# Substitutions in a minibinder against a GYD domain-containing protein

The target was a GYD domain-containing protein from a Chloroflexota bacterium, and the binder was an 84-residue minibinder.

Target sequence: MATYIMLLKWTQQGVRAVTEAPDRIKQNRATADQMGIRSVGIWVTMGEYDLAAVFDAPDDQTMAAFALAVARRENSTSQTMRAFSEDEFVQIASGLPKDAGG

Starting binder: SLKKALALIFGDFESDEYFPSKKTKEDFLKALEELENVSIISIIAEFEDGYVTLTIKTSNGTTYTFKFEIDKDGNLKGLSVKKN

Structure prediction before any mutation:
């Protein structure tokens, strides 16, 4: 399992049907569950993006397919990033040949 | 796999009817295979006027831009990929 952050913007169609957005979020959670993706957290946001979510997915390809399935509904576009926890980053940094003049 | 997930979304997407040429089909399927063996750093999924574009950046510096043409009813009309 790997962690991903998804930032999502609603399209004009998605904004026009904003009263349906809670049901769309629920449907996308169900799709994620069917694909073996765990929804760690979902936030409706202010600013440039309309929604931010954190997912744990079994691999990169599964996460890419999920992003496509969501975009195909024509209510949103998204940007997804592979994310490393603070603990994962500490382990990555500790493997570098010259740790910060330690 | 991405190939298996695309089959769930679109059904038989490997039909020649979805590709403008045999080479485009070969490039598309090869790109799917290449992605099985590389780490993905970012995924951008965009919808714009009947197209879904999936832009995938990999850890080895390659960017794949998959394009899915979709009609008004949500049916697949065309597939292509660009590799940079």
């Amino acid at each position: 399992m790997a962690t991903y952050i998804m930032l999502l913007k609603w399209t004009q169609q998605g904004v026009r049907a904003v009263t349906e957005a809670p049901d769309r979020i629920k449907q996308n959670r169900a799709t994620a569950d069917q694909m073996g993706i765990r929804s760690v957290g979902i936030w409706v946001t202010m600013g440039e993006y309309d929604l931010a979510a954190v997912f744990d997915a079994p691999d990169d390809q599964t996460m890419a397919a999920f992003a496509l399935a969501v975009a195909r509904r024509e209510n949103s576009t998204s940007q997804t990033m592979r994310a490393f926890s603070e603990d994962e980053f500490v382990q990555i940094a500790s493997g570098l040949p010259k740790d910060a003049g330690g | 796999s991405l190939k298996k997930a695309l089959a769930l979304i679109f059904g038989d997407f490997e039909s020649d009817e979805y590709f403008p040429s045999k080479k485009t089909k070969e490039d598309f399927l090869k790109a799917l295979e290449e992605l099985e063996n590389v780490s993905i750093i970012s995924i951008i999924a965009e919808f714009e006027d009947g197209y879904v574009t999936l832009t995938i950046k990999t850890s080895n510096g390659t960017t794949y831009t998959f394009k899915f043409e979709i009609d008004k009813d949500g049916n697949l009309k065309g597939l292509s990929v660009k590799k940079n």

The site consisted mainly of a target helix, D60 to R73, and the strand from S76 to R82, with E74 in the loop between them. The binder's first strand paired with that target strand through backbone hydrogen bonds, while its first helix and sheet laid side chains against the target helix.

All structures and binding outcomes here were computed, not measured. Each mutant was made from the best design so far and compared with it.

## G74K

G74K was predicted to make the binder superior to the starting design, and it was carried forward. The binder's loop glycine had offered only a backbone hydrogen bond to target R72. Lysine kept that bond and packed against target R72, R73 and E74. Its long side chain probably helped by covering more surface and bringing a positive charge near E74, with which it formed a salt bridge in later models.

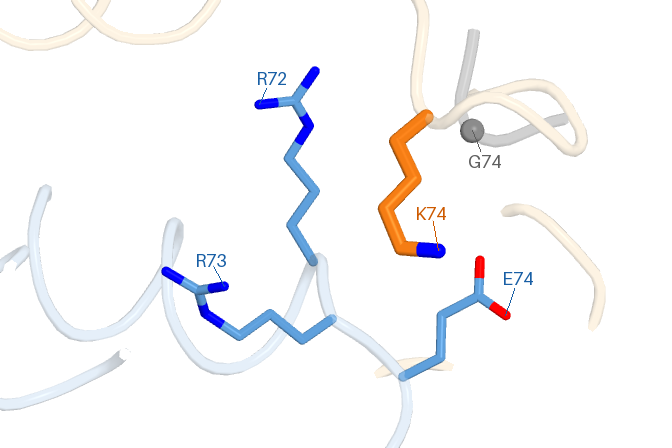
G74K beside target R72, R73 and E74, with the old side chain gray, the new one orange and target residues blue. Throughout, dashed lines are the polar contacts of just the one model drawn; the description keeps to bonds found in a majority of the models.

## L2F and I40M

This mutant's predicted affinity rose far above that of the best design so far, and both substitutions were kept. In the binder's first helix, L2 had packed on target Q61 and A65, whereas F2 packed on Q61 and A64. Loop residue M40 retained isoleucine's packing and backbone hydrogen bond with target D60, and also reached Q61 and A64.

Both new side chains thus met at the start of the target helix, where a small alanine plausibly left room for them. Their separate contributions could not be read from this mutant.

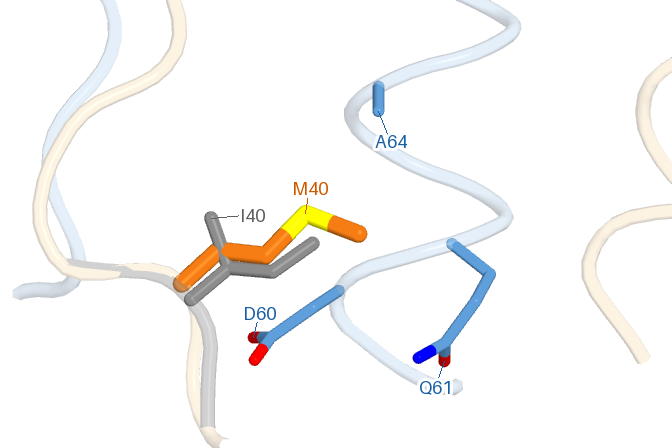
I40M with target D60, Q61 and A64.

## F2Y, E36D, A45T and K74R

With these four substitutions in the binder, predicted affinity fell, and none was kept. Y2 held on to target Q61 but lost A64. D36, in the second helix, hydrogen-bonded to Q61 where glutamate had packed. Strand residue T45 added packing on target A71 and hydrogen bonds to S78. R74 bonded to the backbone of target R73 but gave up the salt bridge with E74. The new hydrogen bonds apparently did not cover the losses, though no single substitution could be blamed.

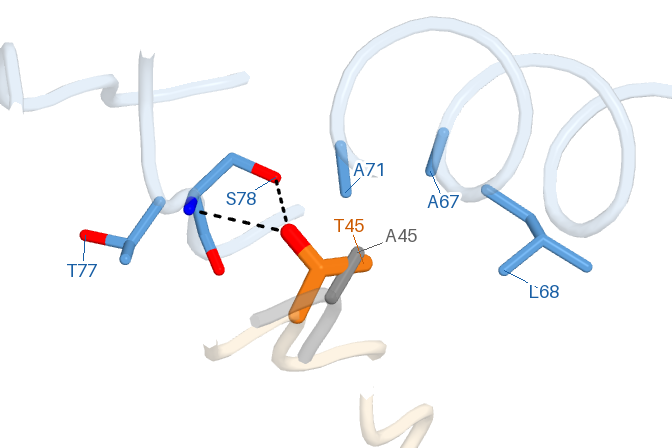
A45T with target A67, L68, A71, T77 and S78.

## M40I and K74G

Predicted affinity after M40I and K74G was greatly reduced, so both were discarded. These reversions left F2 as the only change from the start. I40 retained target D60 but no longer reached Q61 or A64, and G74 merely grazed R72, with no salt bridge to E74. F2 alone evidently could not sustain the earlier gains.

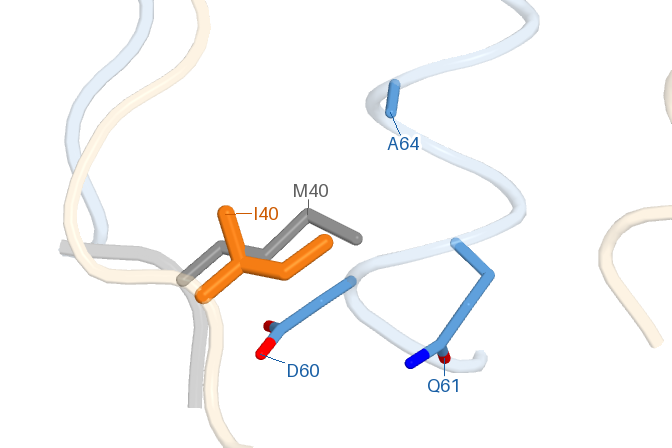
M40I with target D60, Q61 and A64.

## E36I, L54F, F68V and I70Y

This set was predicted to leave the binder far inferior to the best design so far, and it was dropped. Binder E36 had packed on target Q61, while in the sheet L54 had lightly touched A64, F68 had packed on L68 and I70 on R72. The mutant could not be placed reliably on the target, so its contacts were unknown. Resizing three sheet residues at once may have spoiled the fit against the helix.

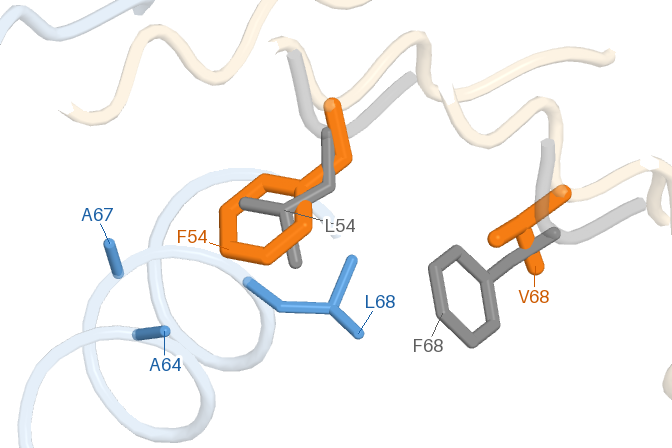
L54F and F68V with target A64, A67 and L68.

## F2L, L54E, F68M and K74E

This mutant's modelled affinity sank far below that of the best design so far, and it was set aside. L2 lost target A64, while M68 still packed on target L68. E54 packed on A64 and L68 and bonded to the L68 backbone, but this put a carboxylate against a nonpolar patch, where shedding water is costly. At binder position 74, glutamate touched only R73, and the salt bridge to target E74 disappeared. Either new negative charge could have contributed.

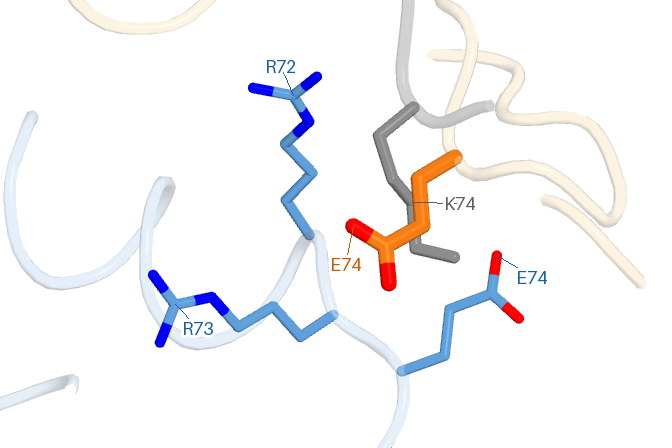
K74E with target R72, R73 and E74.

## I9V

With I9V in the binder's first helix, predicted affinity held about steady, and isoleucine stayed. Valine kept the packing on target A69 and the backbone hydrogen bond to R72, but traded M35 for A65. Neighboring binder L8 picked up M35, which may have compensated for the shorter side chain.

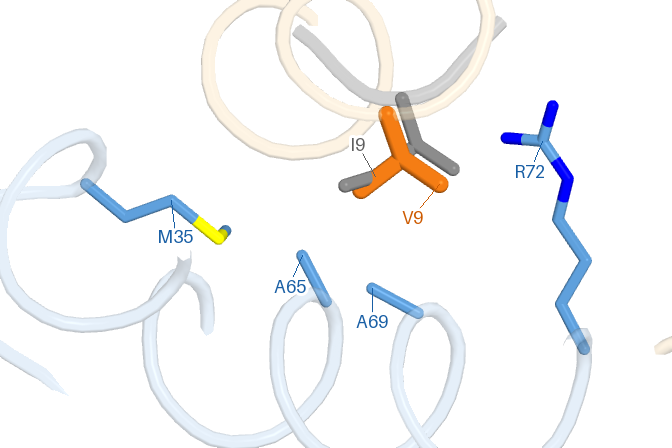
I9V with target M35, A65, A69 and R72.

## A5F and A45S

Predicted affinity after A5F and A45S was much lower, and neither was retained. In the first helix, A5 had only skimmed the target, whereas F5 packed on M35, T62 and A65, and binder I9 lost M35 and A69. S45 kept alanine's contacts and added hydrogen bonds to target S78. The ring may have displaced I9, or the hydroxyl may have suited a confined spot poorly. More contacts at the substituted positions did not mean a better prediction.

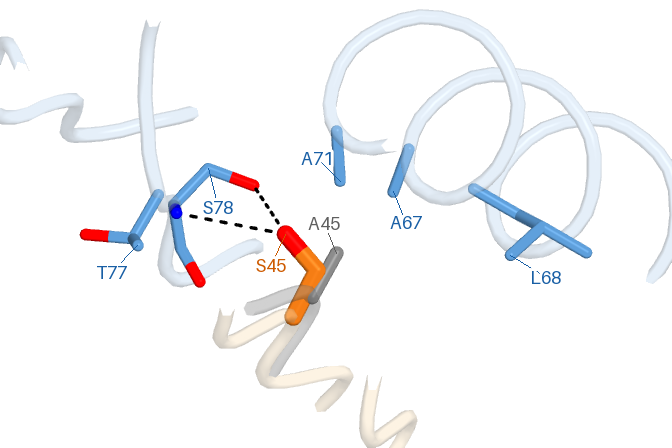
A45S with target A67, L68, A71, T77 and S78.

## A45H and E46Y

This pair was predicted to make a far poorer binder than the best design so far, and it went no further. In the binder's first strand, A45 had packed on target A67 and paired with the S78 backbone, while E46 had packed on T77. No dependable bound structure emerged for the mutant. Histidine may have been too large for alanine's space, but tyrosine's part could not be separated.

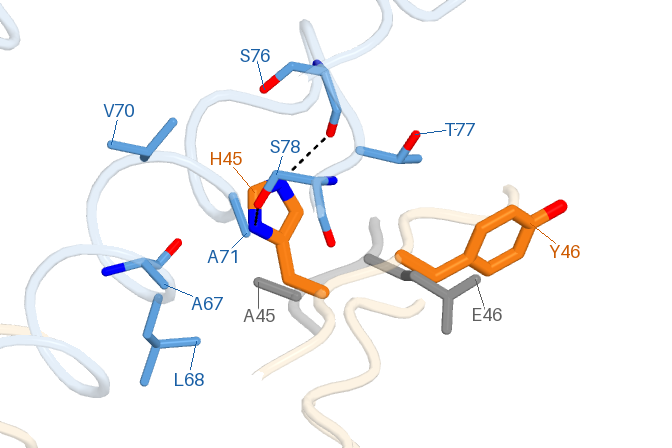
A45H and E46Y with target A67, L68, V70, A71, S76, T77 and S78.

## F2L

The F2L mutant's predicted affinity dropped below that of the best design so far, so phenylalanine stayed. Leucine packed on target Q61 and A65 instead of Q61 and A64. Binder I9 also lost target M35, and binder E36 lost Q61. As a lone substitution, this showed that F2 contributed in the predictions, perhaps by filling the space near A64 better than leucine.

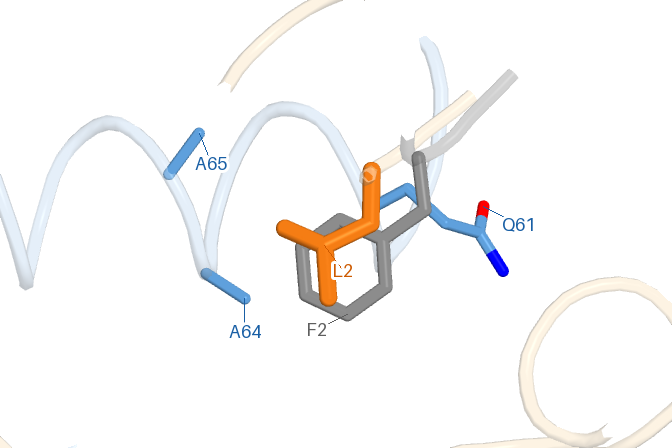
F2L with target Q61, A64 and A65.

## F2I and F47T

When F2I and F47T went in together, expected affinity stayed roughly level, and the pair was not adopted. I2 packed on target Q61 but lost A64. T47, in the first strand, packed on target E74 as phenylalanine had, and binder G50 gained a backbone hydrogen bond to E74. Either isoleucine was tolerated at position 2, or a gain around position 47 offset a loss there.

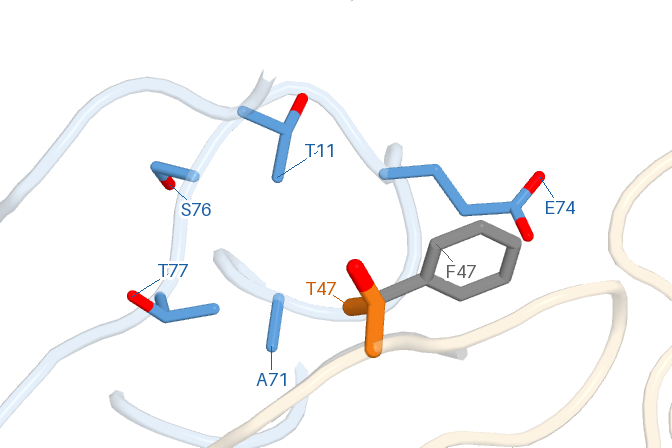
F47T with target T11, A71, E74, S76 and T77.

## V52I

Computed affinity after V52I was essentially unchanged, and valine remained. Both side chains packed from the binder's second strand onto target L68, A71 and R72. The extra carbon seemed to fit without reaching anything new.

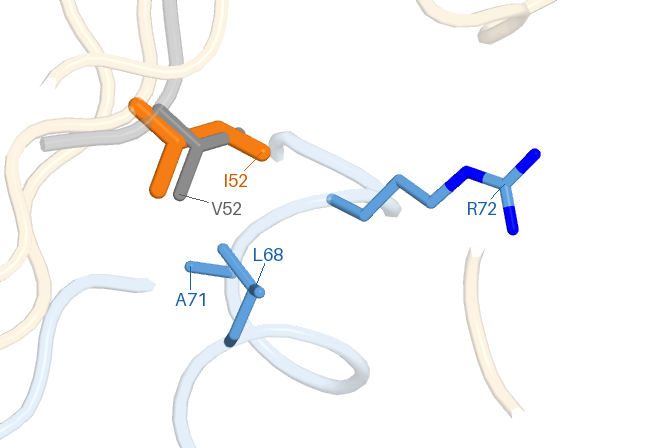
V52I with target L68, A71 and R72.

## L54Y

L54Y was predicted to make the binder much weaker than the best design so far, and it was rejected. Leucine, in the second strand, had made only light contact with target A64, and the tyrosine mutant yielded no trustworthy complex. That light contact need not have meant spare room: a rigid ring with a polar tip may have fitted badly against the target helix or within the binder itself.

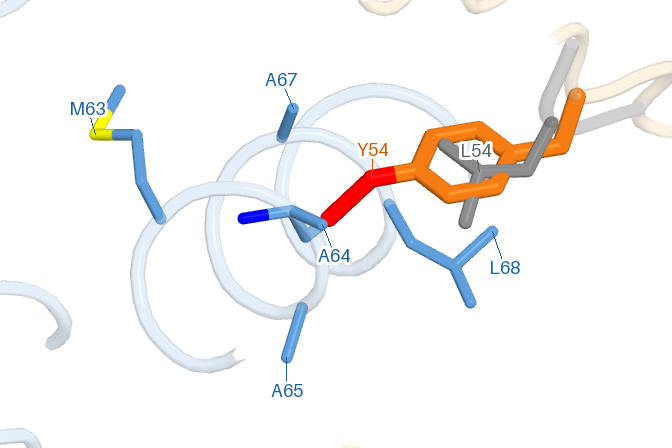
L54Y with target M63, A64, A65, A67 and L68.

## F2L and L8H

This mutant's modelled affinity fell short of the best design so far, and neither substitution was kept. L2 again exchanged target A64 for A65. In the same helix, L8 had brushed target M35, whereas H8 made no consistent contact. F2L alone had given a similar decline, so there was no clear sign of a further cost from histidine.

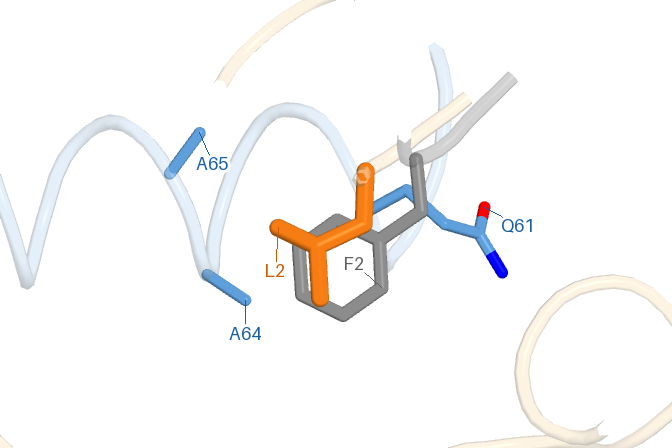
F2L with target Q61, A64 and A65.

## F2L and A45G

With F2L and A45G in the binder, predicted affinity declined, and both were dropped. L2 packed only on target A65, losing Q61 and A64. G45 preserved the backbone pairing with target S78 but had no methyl group to pack on A67. F2L could have accounted for the decline, leaving glycine's own effect uncertain.

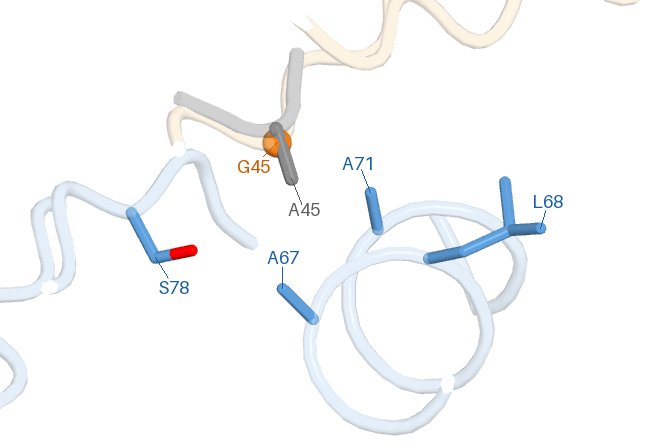
A45G with target A67, L68, A71 and S78.

## F47M and L54F

Expected affinity after F47M and L54F was sharply reduced, and the pair was discarded. M47 kept target E74 and added T11. F54 spread across target A64, A67 and L68, while binder A45 lost A67. The ring may have crowded the interface, consistent with the tyrosine result, although methionine could have shared the blame.

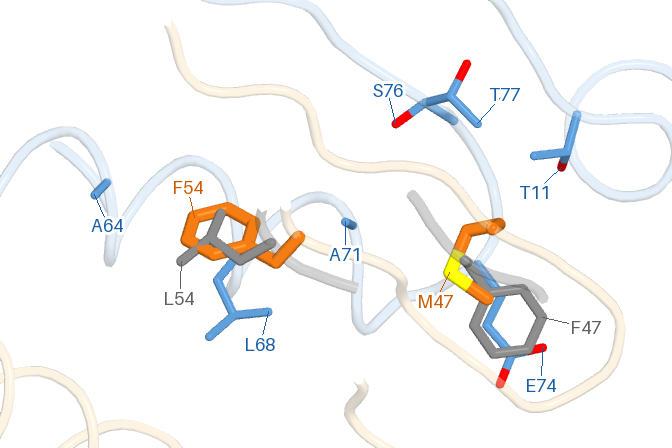
F47M and L54F with target T11, A64, L68, A71, E74, S76 and T77.

## I41V, S42T, E46K and F47V

These four substitutions in the first strand were predicted to make the binder superior to the best design so far, and all were kept. V41, like isoleucine, only grazed target T80, M81 and R82. T42 packed on Q79, which serine had scarcely touched, and K46 packed on T77 as glutamate had. V47 kept target E74, added T11 and A71, and formed a backbone hydrogen bond to T77.

Valine and threonine favor strands, and a smaller residue at 47 may have let the two strands pair further along. No mutant isolated any of these substitutions.

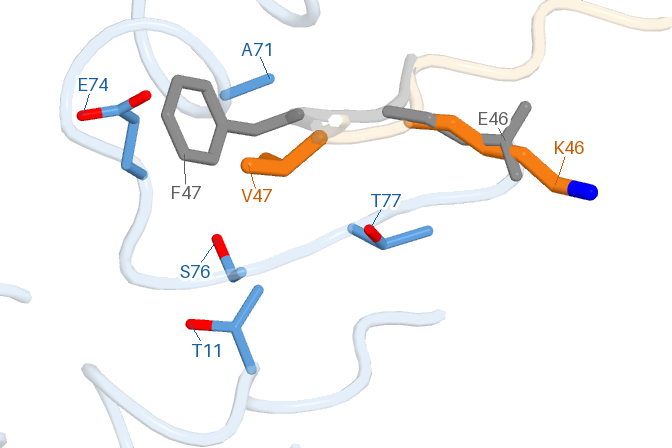
F47V and E46K with target T11, A71, E74, S76 and T77.

## The resulting design

That last mutant was the best overall, carrying L2F, I40M, I41V, S42T, E46K, F47V and G74K. Its interface was modelled with confidence, and it was predicted to bind far better than the starting design.

Final binder: SFKKALALIFGDFESDEYFPSKKTKEDFLKALEELENVSMVTIIAKVEDGYVTLTIKTSNGTTYTFKFEIDKDKNLKGLSVKKN

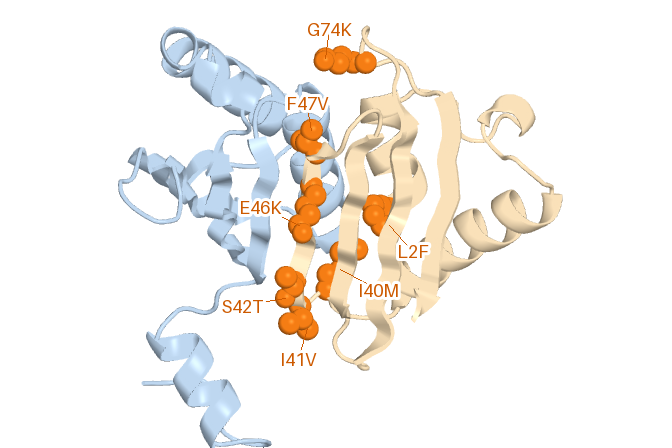
The final complex, with the target pale blue, the binder pale orange and side chains that differ from the start as orange spheres.

## What the predictions favored for this target

At the start of the target helix, the predictions favored large hydrophobic side chains, with binder F2 and M40 covering target Q61 and A64. Further along, binder I9, F10, V52, L54 and F68 formed a nonpolar face against target A64, L68, A69, A71 and R72. Valine and isoleucine were about equivalent at binder positions 9 and 52. At the far end, lysine at binder position 74 was favored over glycine, packing on target R72 and forming a salt bridge with E74.

Along the target strand, the favored design made backbone hydrogen bonds from binder I43, A45 and V47 to target T80, S78 and T77, with a small side chain at 45 and, as part of a group of changes, valine at 47.

The predictions argued against leucine at binder position 2 and against aromatic or acidic residues at 54, although only tyrosine was tried alone there. Mutants with a larger or polar residue at 45, phenylalanine at 5, or arginine or glutamate at 74 also fared worse, but always alongside other substitutions, so those warnings were less certain.